Engineer: The target is a bacterial RNA-binding S4 domain-containing protein: MTELKEIFINTETINLDQFLKWSGIFSTGGEAKIAITEGNVKVNGEIETKRSRKLKVSDMVEVNGNRLLVNRR

The starting minibinder is: SEEELLNELSSYLYRVAEEIVKKSDISDDDLLDVLRDEGEAFVRKNLGVSELSFEMENKVYDVVDKVVDDIAEQRKRNQ

Predicted complex (target, then binder):
Amino acid sequence: MTELKEIFINTETINLDQFLKWSGIFSTGGEAKIAITEGNVKVNGEIETKRSRKLKVSDMVEVNGNRLLVNRR
Amino acid sequence: SEEELLNELSSYLYRVAEEIVKKSDISDDDLLDVLRDEGEAFVRKNLGVSELSFEMENKVYDVVDKVVDDIAEQRKRNQ
């Protein structure tokens, strides 16, 4: 079942791999790296393989049946 | 100042990256990992801390990203 979660960052942008680790979806940067490079992660509906992709508020990341909305407090 | 530190970091990382790519066919992804480690160490030493705040880590990664992207573009043009 797909879950929508808001993930709050404290910076203007964050790299995709940092975001996935920050969100708790992956325990390590290595796990995030593998998921991204193997094409298992989408940003705004498109597969993203660059783990240094910059995310900003309102970007949507999809991975492992989760939809993660980037937000900022 | 933080701005001066990040400028010094940038200069340092360009030198490190150029030296590495002269000696090896390192992938862009592996270069990213190396430069992140080097950049974090450089900044930790300059600030006298054992760990960087999330905000500072993010700024270091921004500098690393720029260096990696520039080096990758240079390598594409040389092929």

How does it sit?

Analyst: Binder helix 2 forms salt bridges with target Asp17, Lys33 and Arg51. Helix 3 runs past target Gln18, with its Phe54 against target Ile14 and Trp22 and its aspartates beside target Lys50 and Lys54. All structures and binding effects here are computed, not measured, and may be mistaken.

Engineer: What about p.Leu32Phe, p.Phe54Leu and p.Asn58Gly? Leu32 rests against target Arg51, Phe54 against target Asn10, Thr11, Ile14 and Trp22, and Asn58 meets target Thr11 and the Thr13 backbone.

Analyst: This mutant ranks lower, with no reliable placement on the target. Leucine may underfill the ring's site and glycine may loosen the helix, but the replacements can't be judged separately.

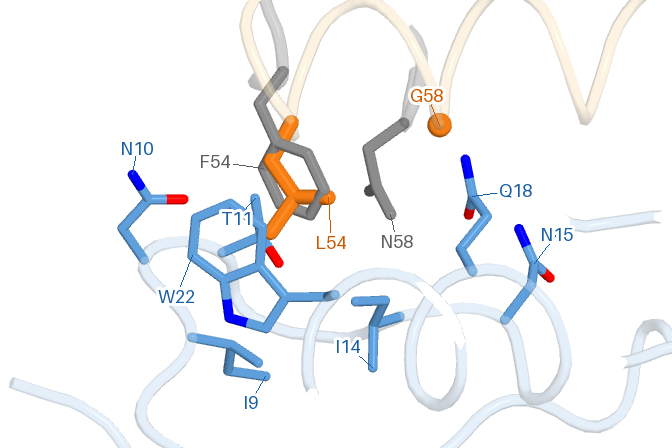
Replacements p.Phe54Leu and p.Asn58Gly near target Thr11, Ile14 and Trp22, with old side chains gray, new ones orange and target residues blue. These views use one predicted model apiece and draw its polar contacts as dashes; the text counts only contacts that most of the models share.

Engineer: And p.Asp33Gly? That aspartate forms salt bridges with target Lys33 and Arg51.

Analyst: It is predicted to impair binding, and the pose becomes uncertain. Glycine offers those residues no side chain and probably weakens helix 2.

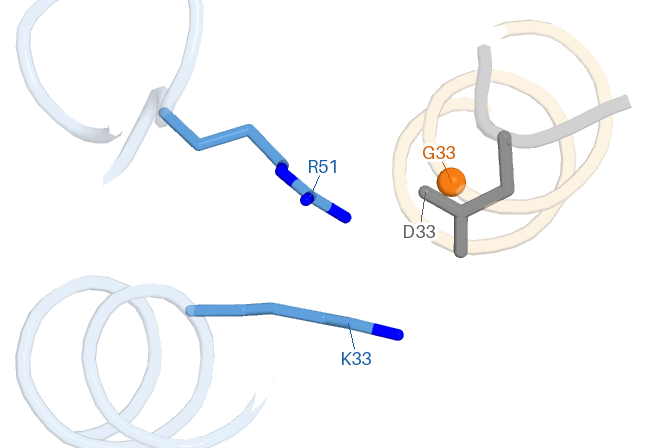
Replacement p.Asp33Gly beside target Lys33 and Arg51.

Engineer: Take p.Tyr61Met, p.Asp62Leu and p.Asp65Ala. Tyr61 lies against target Gln18, both aspartates pair with target Lys54, and Asp65 also hydrogen-bonds to target Asn15.

Analyst: The model finds this mutant far less likely to bind and cannot place it confidently. Stripping three polar groups from a polar patch may be responsible.

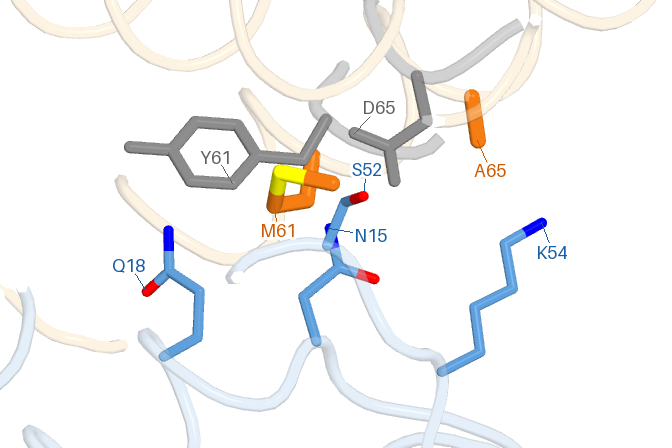
Replacements p.Tyr61Met and p.Asp65Ala near target Asn15, Gln18 and Lys54.

Engineer: What of p.Asp29Glu with p.Asn58Asp? Asp29 pairs with target Lys33 and Arg51, also bonding to the latter's backbone; Asn58 meets target Thr11 and Thr13.

Analyst: They are predicted to destabilize the complex greatly, leaving no dependable pose. Glutamate may overreach, or aspartate may miss asparagine's hydrogen-bond donor.

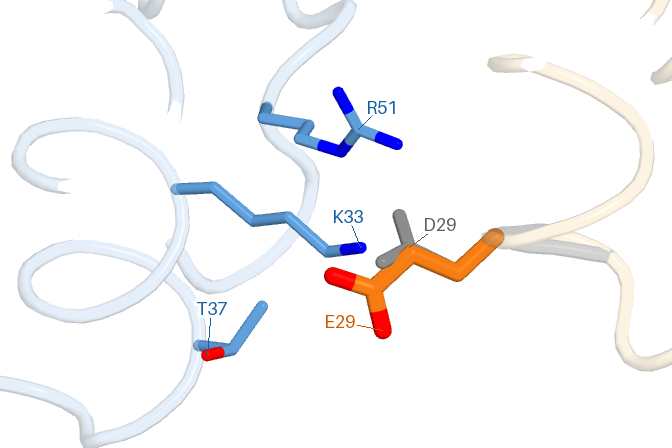
Replacement p.Asp29Glu, laid onto the parent's pose, near target Lys33 and Arg51.

Engineer: How about p.Asn7Ser, p.Arg36Gln and p.Ser53Asp? Only Arg36 has steady contacts, pairing with target Asp17 close to the like-charged target Arg51.

Analyst: The mutant ranks lower, its position unresolved. Losing that salt bridge is a plausible cause.

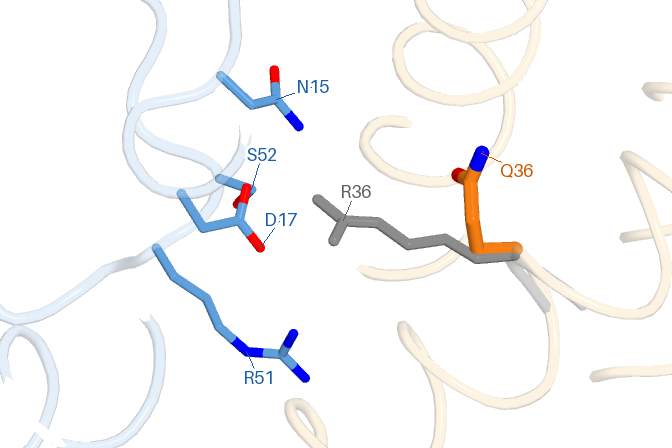
Replacement p.Arg36Gln, laid onto the parent's pose, near target Asp17 and Arg51.

Engineer: And p.Leu32Gln alone, where leucine leans on target Arg51?

Analyst: Binding is predicted to be impaired, and no clear pose emerges. A polar amide may suit the arginine's hydrocarbon stem less well.

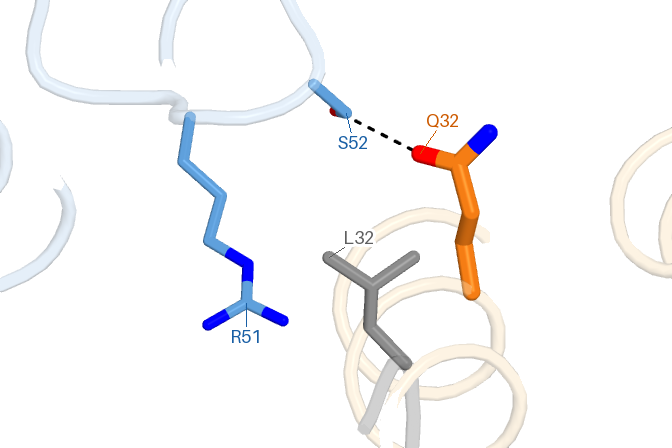
Replacement p.Leu32Gln beside target Arg51 and Ser52.

Engineer: What does p.Asp62Asn do? The aspartate has a salt bridge to target Lys54.

Analyst: It is predicted to improve binding, and this becomes the parent sequence. Asn62 hydrogen-bonds to the same lysine. A neutral amide may ease charge crowding on the acidic helix, though the contacts alone don't explain the gain.

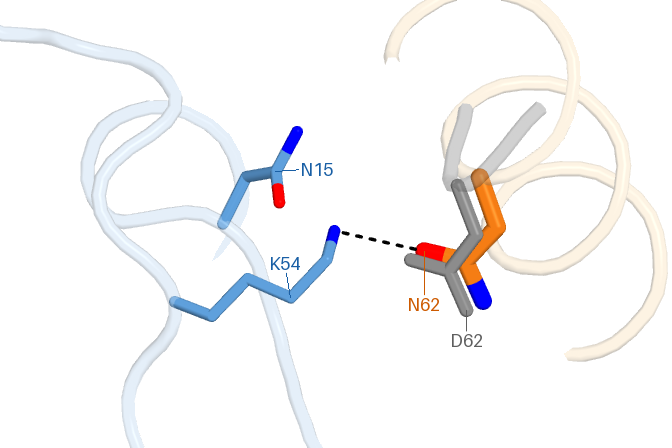
Replacement p.Asp62Asn near target Asn15 and Lys54.

Engineer: Consider p.Arg44Lys and p.Asn46Arg, where neither original residue steadily touches the target.

Analyst: The ranking is essentially unchanged, so the parent sequence stays. The new side chains make no steady contact either, which probably explains it.

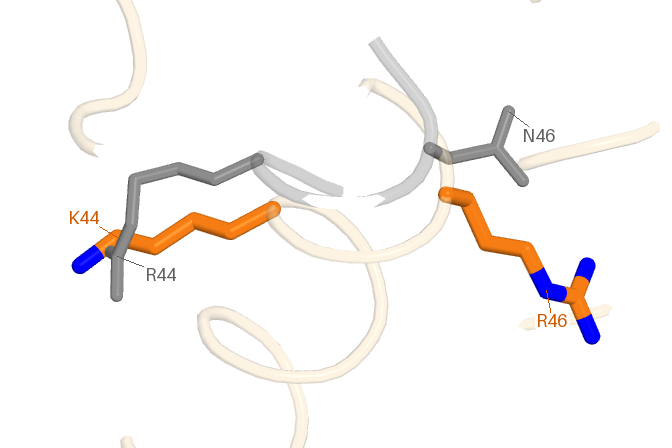
Replacements p.Arg44Lys and p.Asn46Arg, with no target residue close enough to draw.

Engineer: What about p.Glu3Ala, p.Asp33Ser and p.Glu57Phe? Glu3 has no steady partner, Asp33 pairs with target Lys33 and Arg51, and Glu57 hydrogen-bonds to target Gln18.

Analyst: This mutant ranks far higher and becomes the parent sequence. Phe57 settles against target Gln18, Lys21 and Trp22, Ser33 fits against target Gly29 and hydrogen-bonds to target Arg51, and Ala3 stays free.

The pose shifts too. Binder Asp37 gains target Thr28 and the Gly29 backbone, and binder Glu40 pairs with target Lys21, while binder Asn58 and Asn62 lose their earlier partners. The ring may bury more nonpolar surface and the small serine allow a closer approach, but neither is isolated.

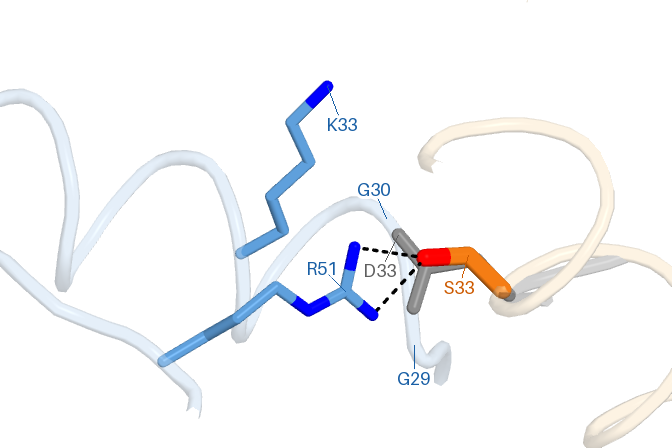
Replacement p.Asp33Ser, with the old binder laid onto the new pose, near target Gly29, Lys33 and Arg51.

Engineer: And p.Asp28Asn with p.Tyr61Met? Asp28 lacks steady contacts; Tyr61 lies on target Gln18.

Analyst: Predicted binding is severely impaired, with no trustworthy pose. Losing the ring's broad face against the glutamine is the likelier cause.

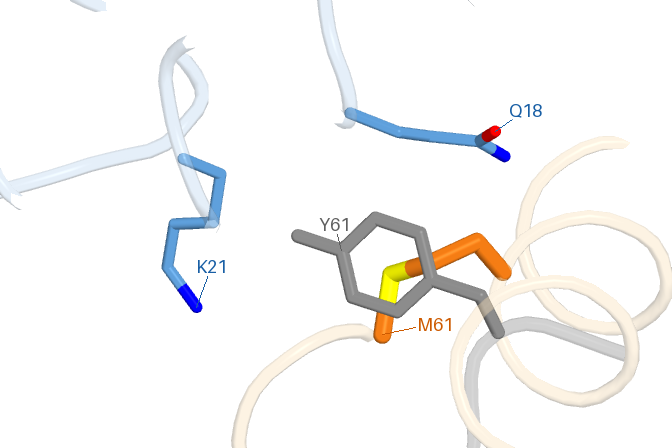
Replacement p.Tyr61Met near target Gln18 and Lys21.

Engineer: Take p.Ser33Pro, p.Glu40Gln and p.Phe54Trp. Ser33 meets target Gly29 and Arg51, Glu40 pairs with target Lys21, and Phe54 nestles among target Ile9, Asn10, Thr11, Ile14 and Trp22.

Analyst: By the model, this mutant is much less likely to bind, and its placement is uncertain. Proline could disrupt the helix, glutamine forfeits a charge pair, and tryptophan may be too bulky.

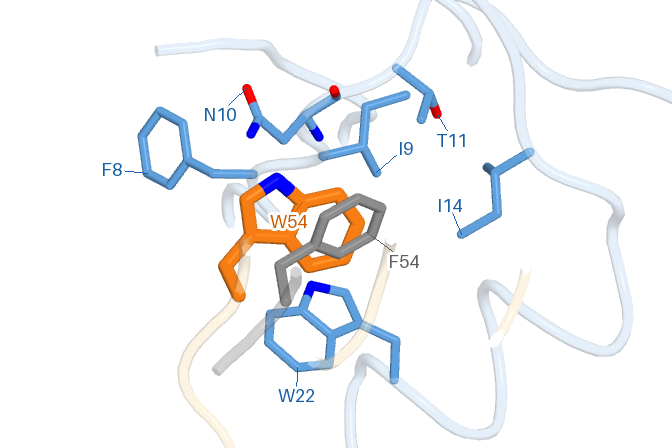
Replacement p.Phe54Trp among target Ile9, Ile14 and Trp22.

Engineer: What of p.Asp25Gly and p.Glu55Asp? Neither original residue holds a steady target contact.

Analyst: The pair is predicted to stabilize the complex and joins the parent sequence. Asp55 hydrogen-bonds to target Asn10, perhaps because the shorter side chain positions its carboxylate better. Gly25 makes no steady contact, though it might relax its loop.

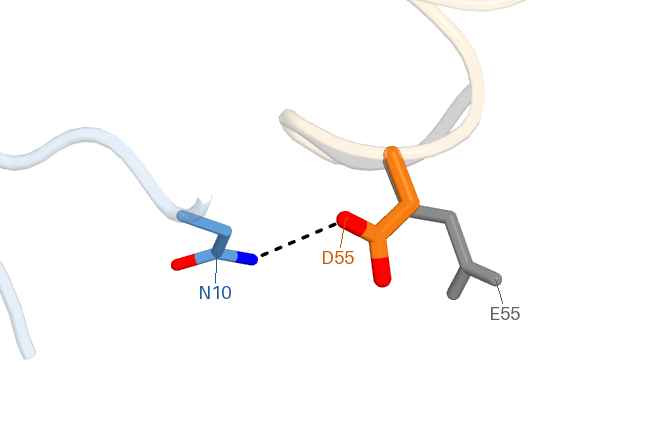
Replacement p.Glu55Asp beside target Asn10.

Engineer: How about p.Arg36Met, p.Asn46Arg and p.Ser53Asp? Arg36 pairs with target Asp17, Asn46 has no steady partner, and Ser53 grazes target Trp22.

Analyst: This mutant ranks far lower. Met36 and Arg46 lack steady contacts, and Asp53 still only brushes the tryptophan. Binder Asp37 gains target Lys21, but binder Asp29 and Ser33 lose hydrogen bonds to target Arg51, and Asp29 its salt bridge to target Lys33. Helix 2 may have lost an anchor.

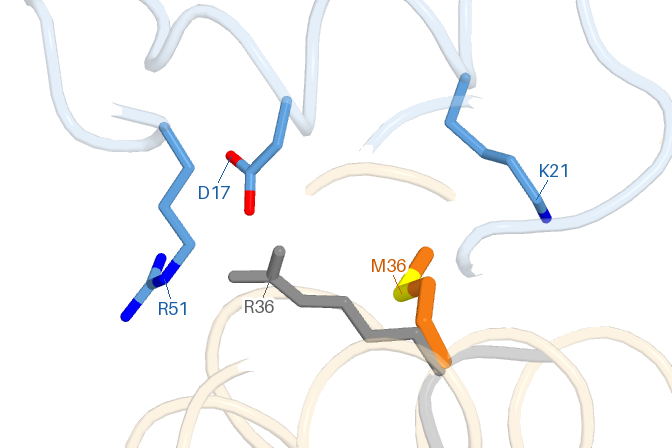
Replacement p.Arg36Met near target Asp17, Lys21 and Arg51.

Engineer: And p.Arg36Met alone, at that salt bridge with target Asp17?

Analyst: It is predicted to destabilize the complex severely. Methionine finds no steady partner, binder Asp29 again loses its charge pair with target Lys33, and new contacts elsewhere don't compensate. This isolates the arginine, whose pairing apparently outweighs any repulsion from target Arg51.

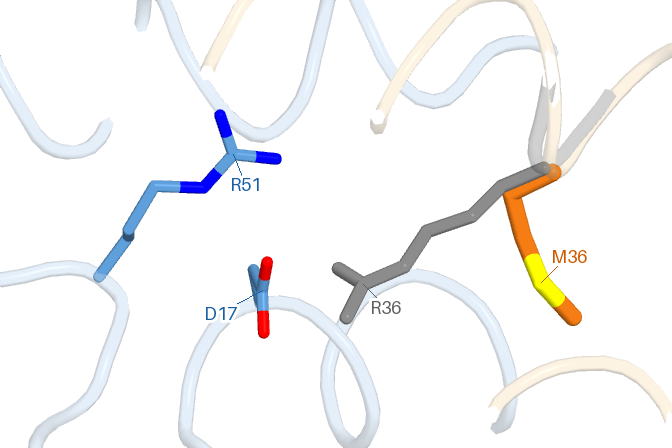
Replacement p.Arg36Met near target Asp17 and Arg51.

Engineer: What about p.Glu19Asp in helix 1, where there is no steady target contact?

Analyst: Predicted binding stays about level, and the replacement isn't kept. Aspartate preserves the charge and likewise stays off the interface.

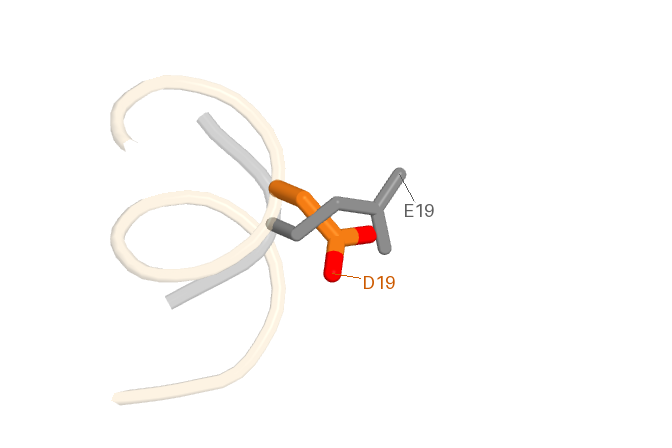
Replacement p.Glu19Asp, with no target residue close enough to draw.

Engineer: Consider p.Tyr61Met with p.Asn62Gln. Tyr61 rests on target Gln18, while Asn62 now has no steady partner.

Analyst: The mutant is far less likely to bind, by the model, and has no settled pose. Suspicion again falls on losing the tyrosine.

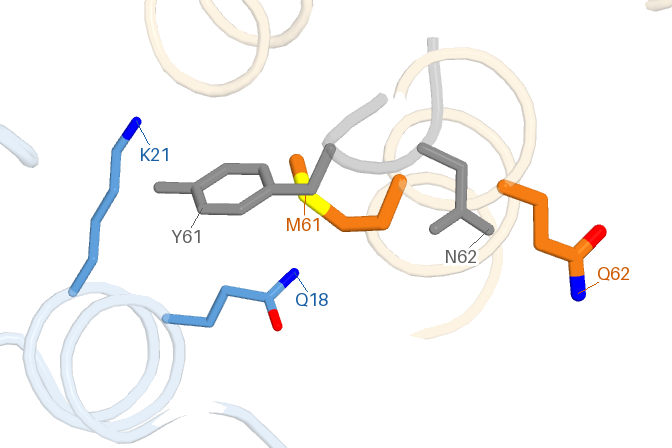
Replacements p.Tyr61Met and p.Asn62Gln near target Gln18 and Lys21.

Engineer: And p.Leu9Ala, p.Ser53Asp and p.Tyr61Met? Leu9 has no steady target contact, Ser53 skims target Trp22, and Tyr61 covers target Gln18.

Analyst: They are predicted to impair binding greatly. Ala9 and Asp53 mirror the old contacts, and Met61 still reaches target Gln18. However, binder Asn58 loses its hydrogen bond to that glutamine, and binder Phe57 leaves target Lys21. The tyrosine may support its neighbors, though alanine could also weaken the binder's fold.

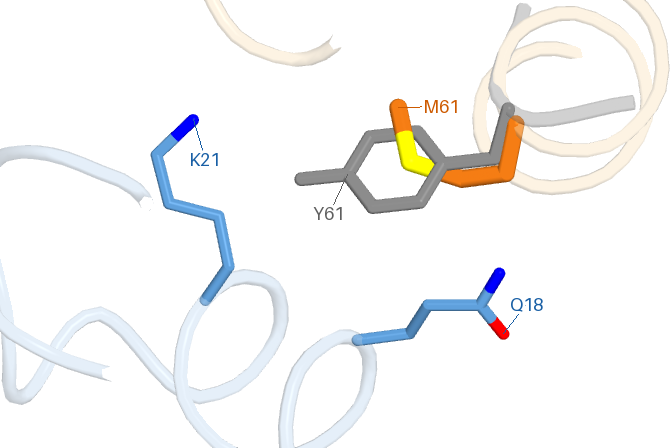
Replacement p.Tyr61Met beside target Gln18 and Lys21.

Engineer: What of p.Leu32Met, p.Arg36Gln and p.Phe54Trp? Leu32 now just brushes target Arg51, Arg36 pairs with target Asp17, and Phe54 sits among target Ile9, Ile14 and Trp22.

Analyst: The ranking falls far lower. Met32 lies against target Arg51, Gln36 hydrogen-bonds to target Asp17 and Arg51, and Trp54 keeps the same neighbors, but binder Asp55 loses target Asn10. Neutral hydrogen bonds may be a poor substitute for the salt bridge, and the larger ring may nudge helix 3.

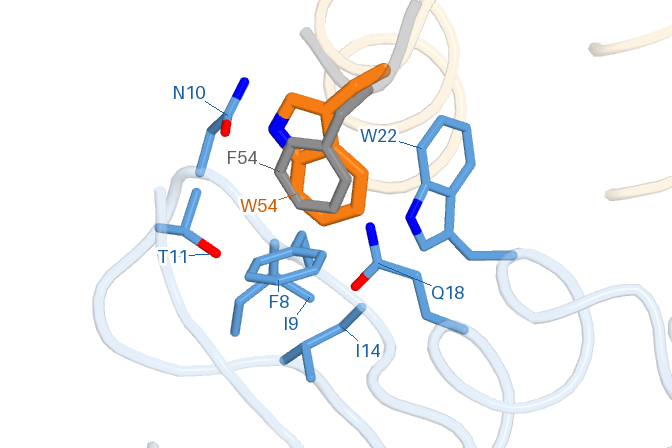
Replacement p.Phe54Trp among target Asn10, Ile14 and Trp22.

Engineer: Which design comes out best overall?

Analyst: The one carrying p.Glu3Ala, p.Asp25Gly, p.Asp33Ser, p.Glu55Asp, p.Glu57Phe and p.Asp62Asn. It ranks far higher than the start, with a confidently predicted interface: SEAELLNELSSYLYRVAEEIVKKSGISDDDLLSVLRDEGEAFVRKNLGVSELSFDMFNKVYNVVDKVVDDIAEQRKRNQ

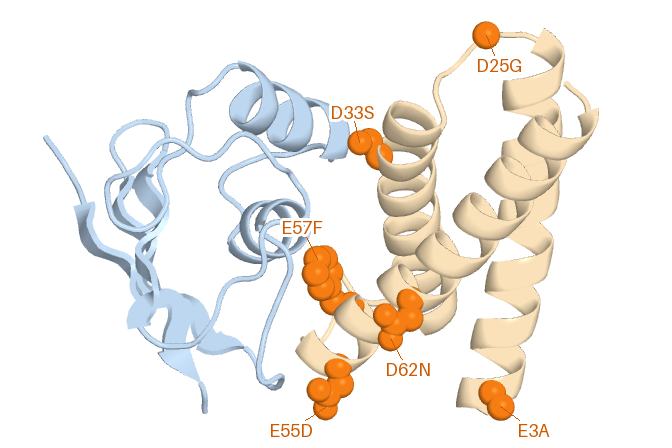
The final complex, with the target pale blue, the binder pale orange and side chains that differ from the start as orange spheres.

Engineer: So what does this target want from a binder?

Analyst: The predictions favor aromatics on helix 3: Phe54 by target Ile14 and Trp22, Phe57 against target Gln18, Lys21 and Trp22, and Tyr61 on target Gln18. Beside them, short polar Asp55 and Asn58 hydrogen-bond to target Asn10 and Gln18.

On helix 2, they favor complementary charges: Arg36 for target Asp17, Asp29 and Asp30 for target Lys33, with Asp29 also holding target Arg51, and Glu40 for target Lys21. Small, polar Ser33 and Asp37 suit the surface at target Gly29.

They argue most clearly against removing the charge at binder position 36, and also against glycine at 33 and glutamine at 32. Methionine at 61, proline at 33, and leucine or tryptophan at 54 look unfavorable too, though each appears only alongside other replacements.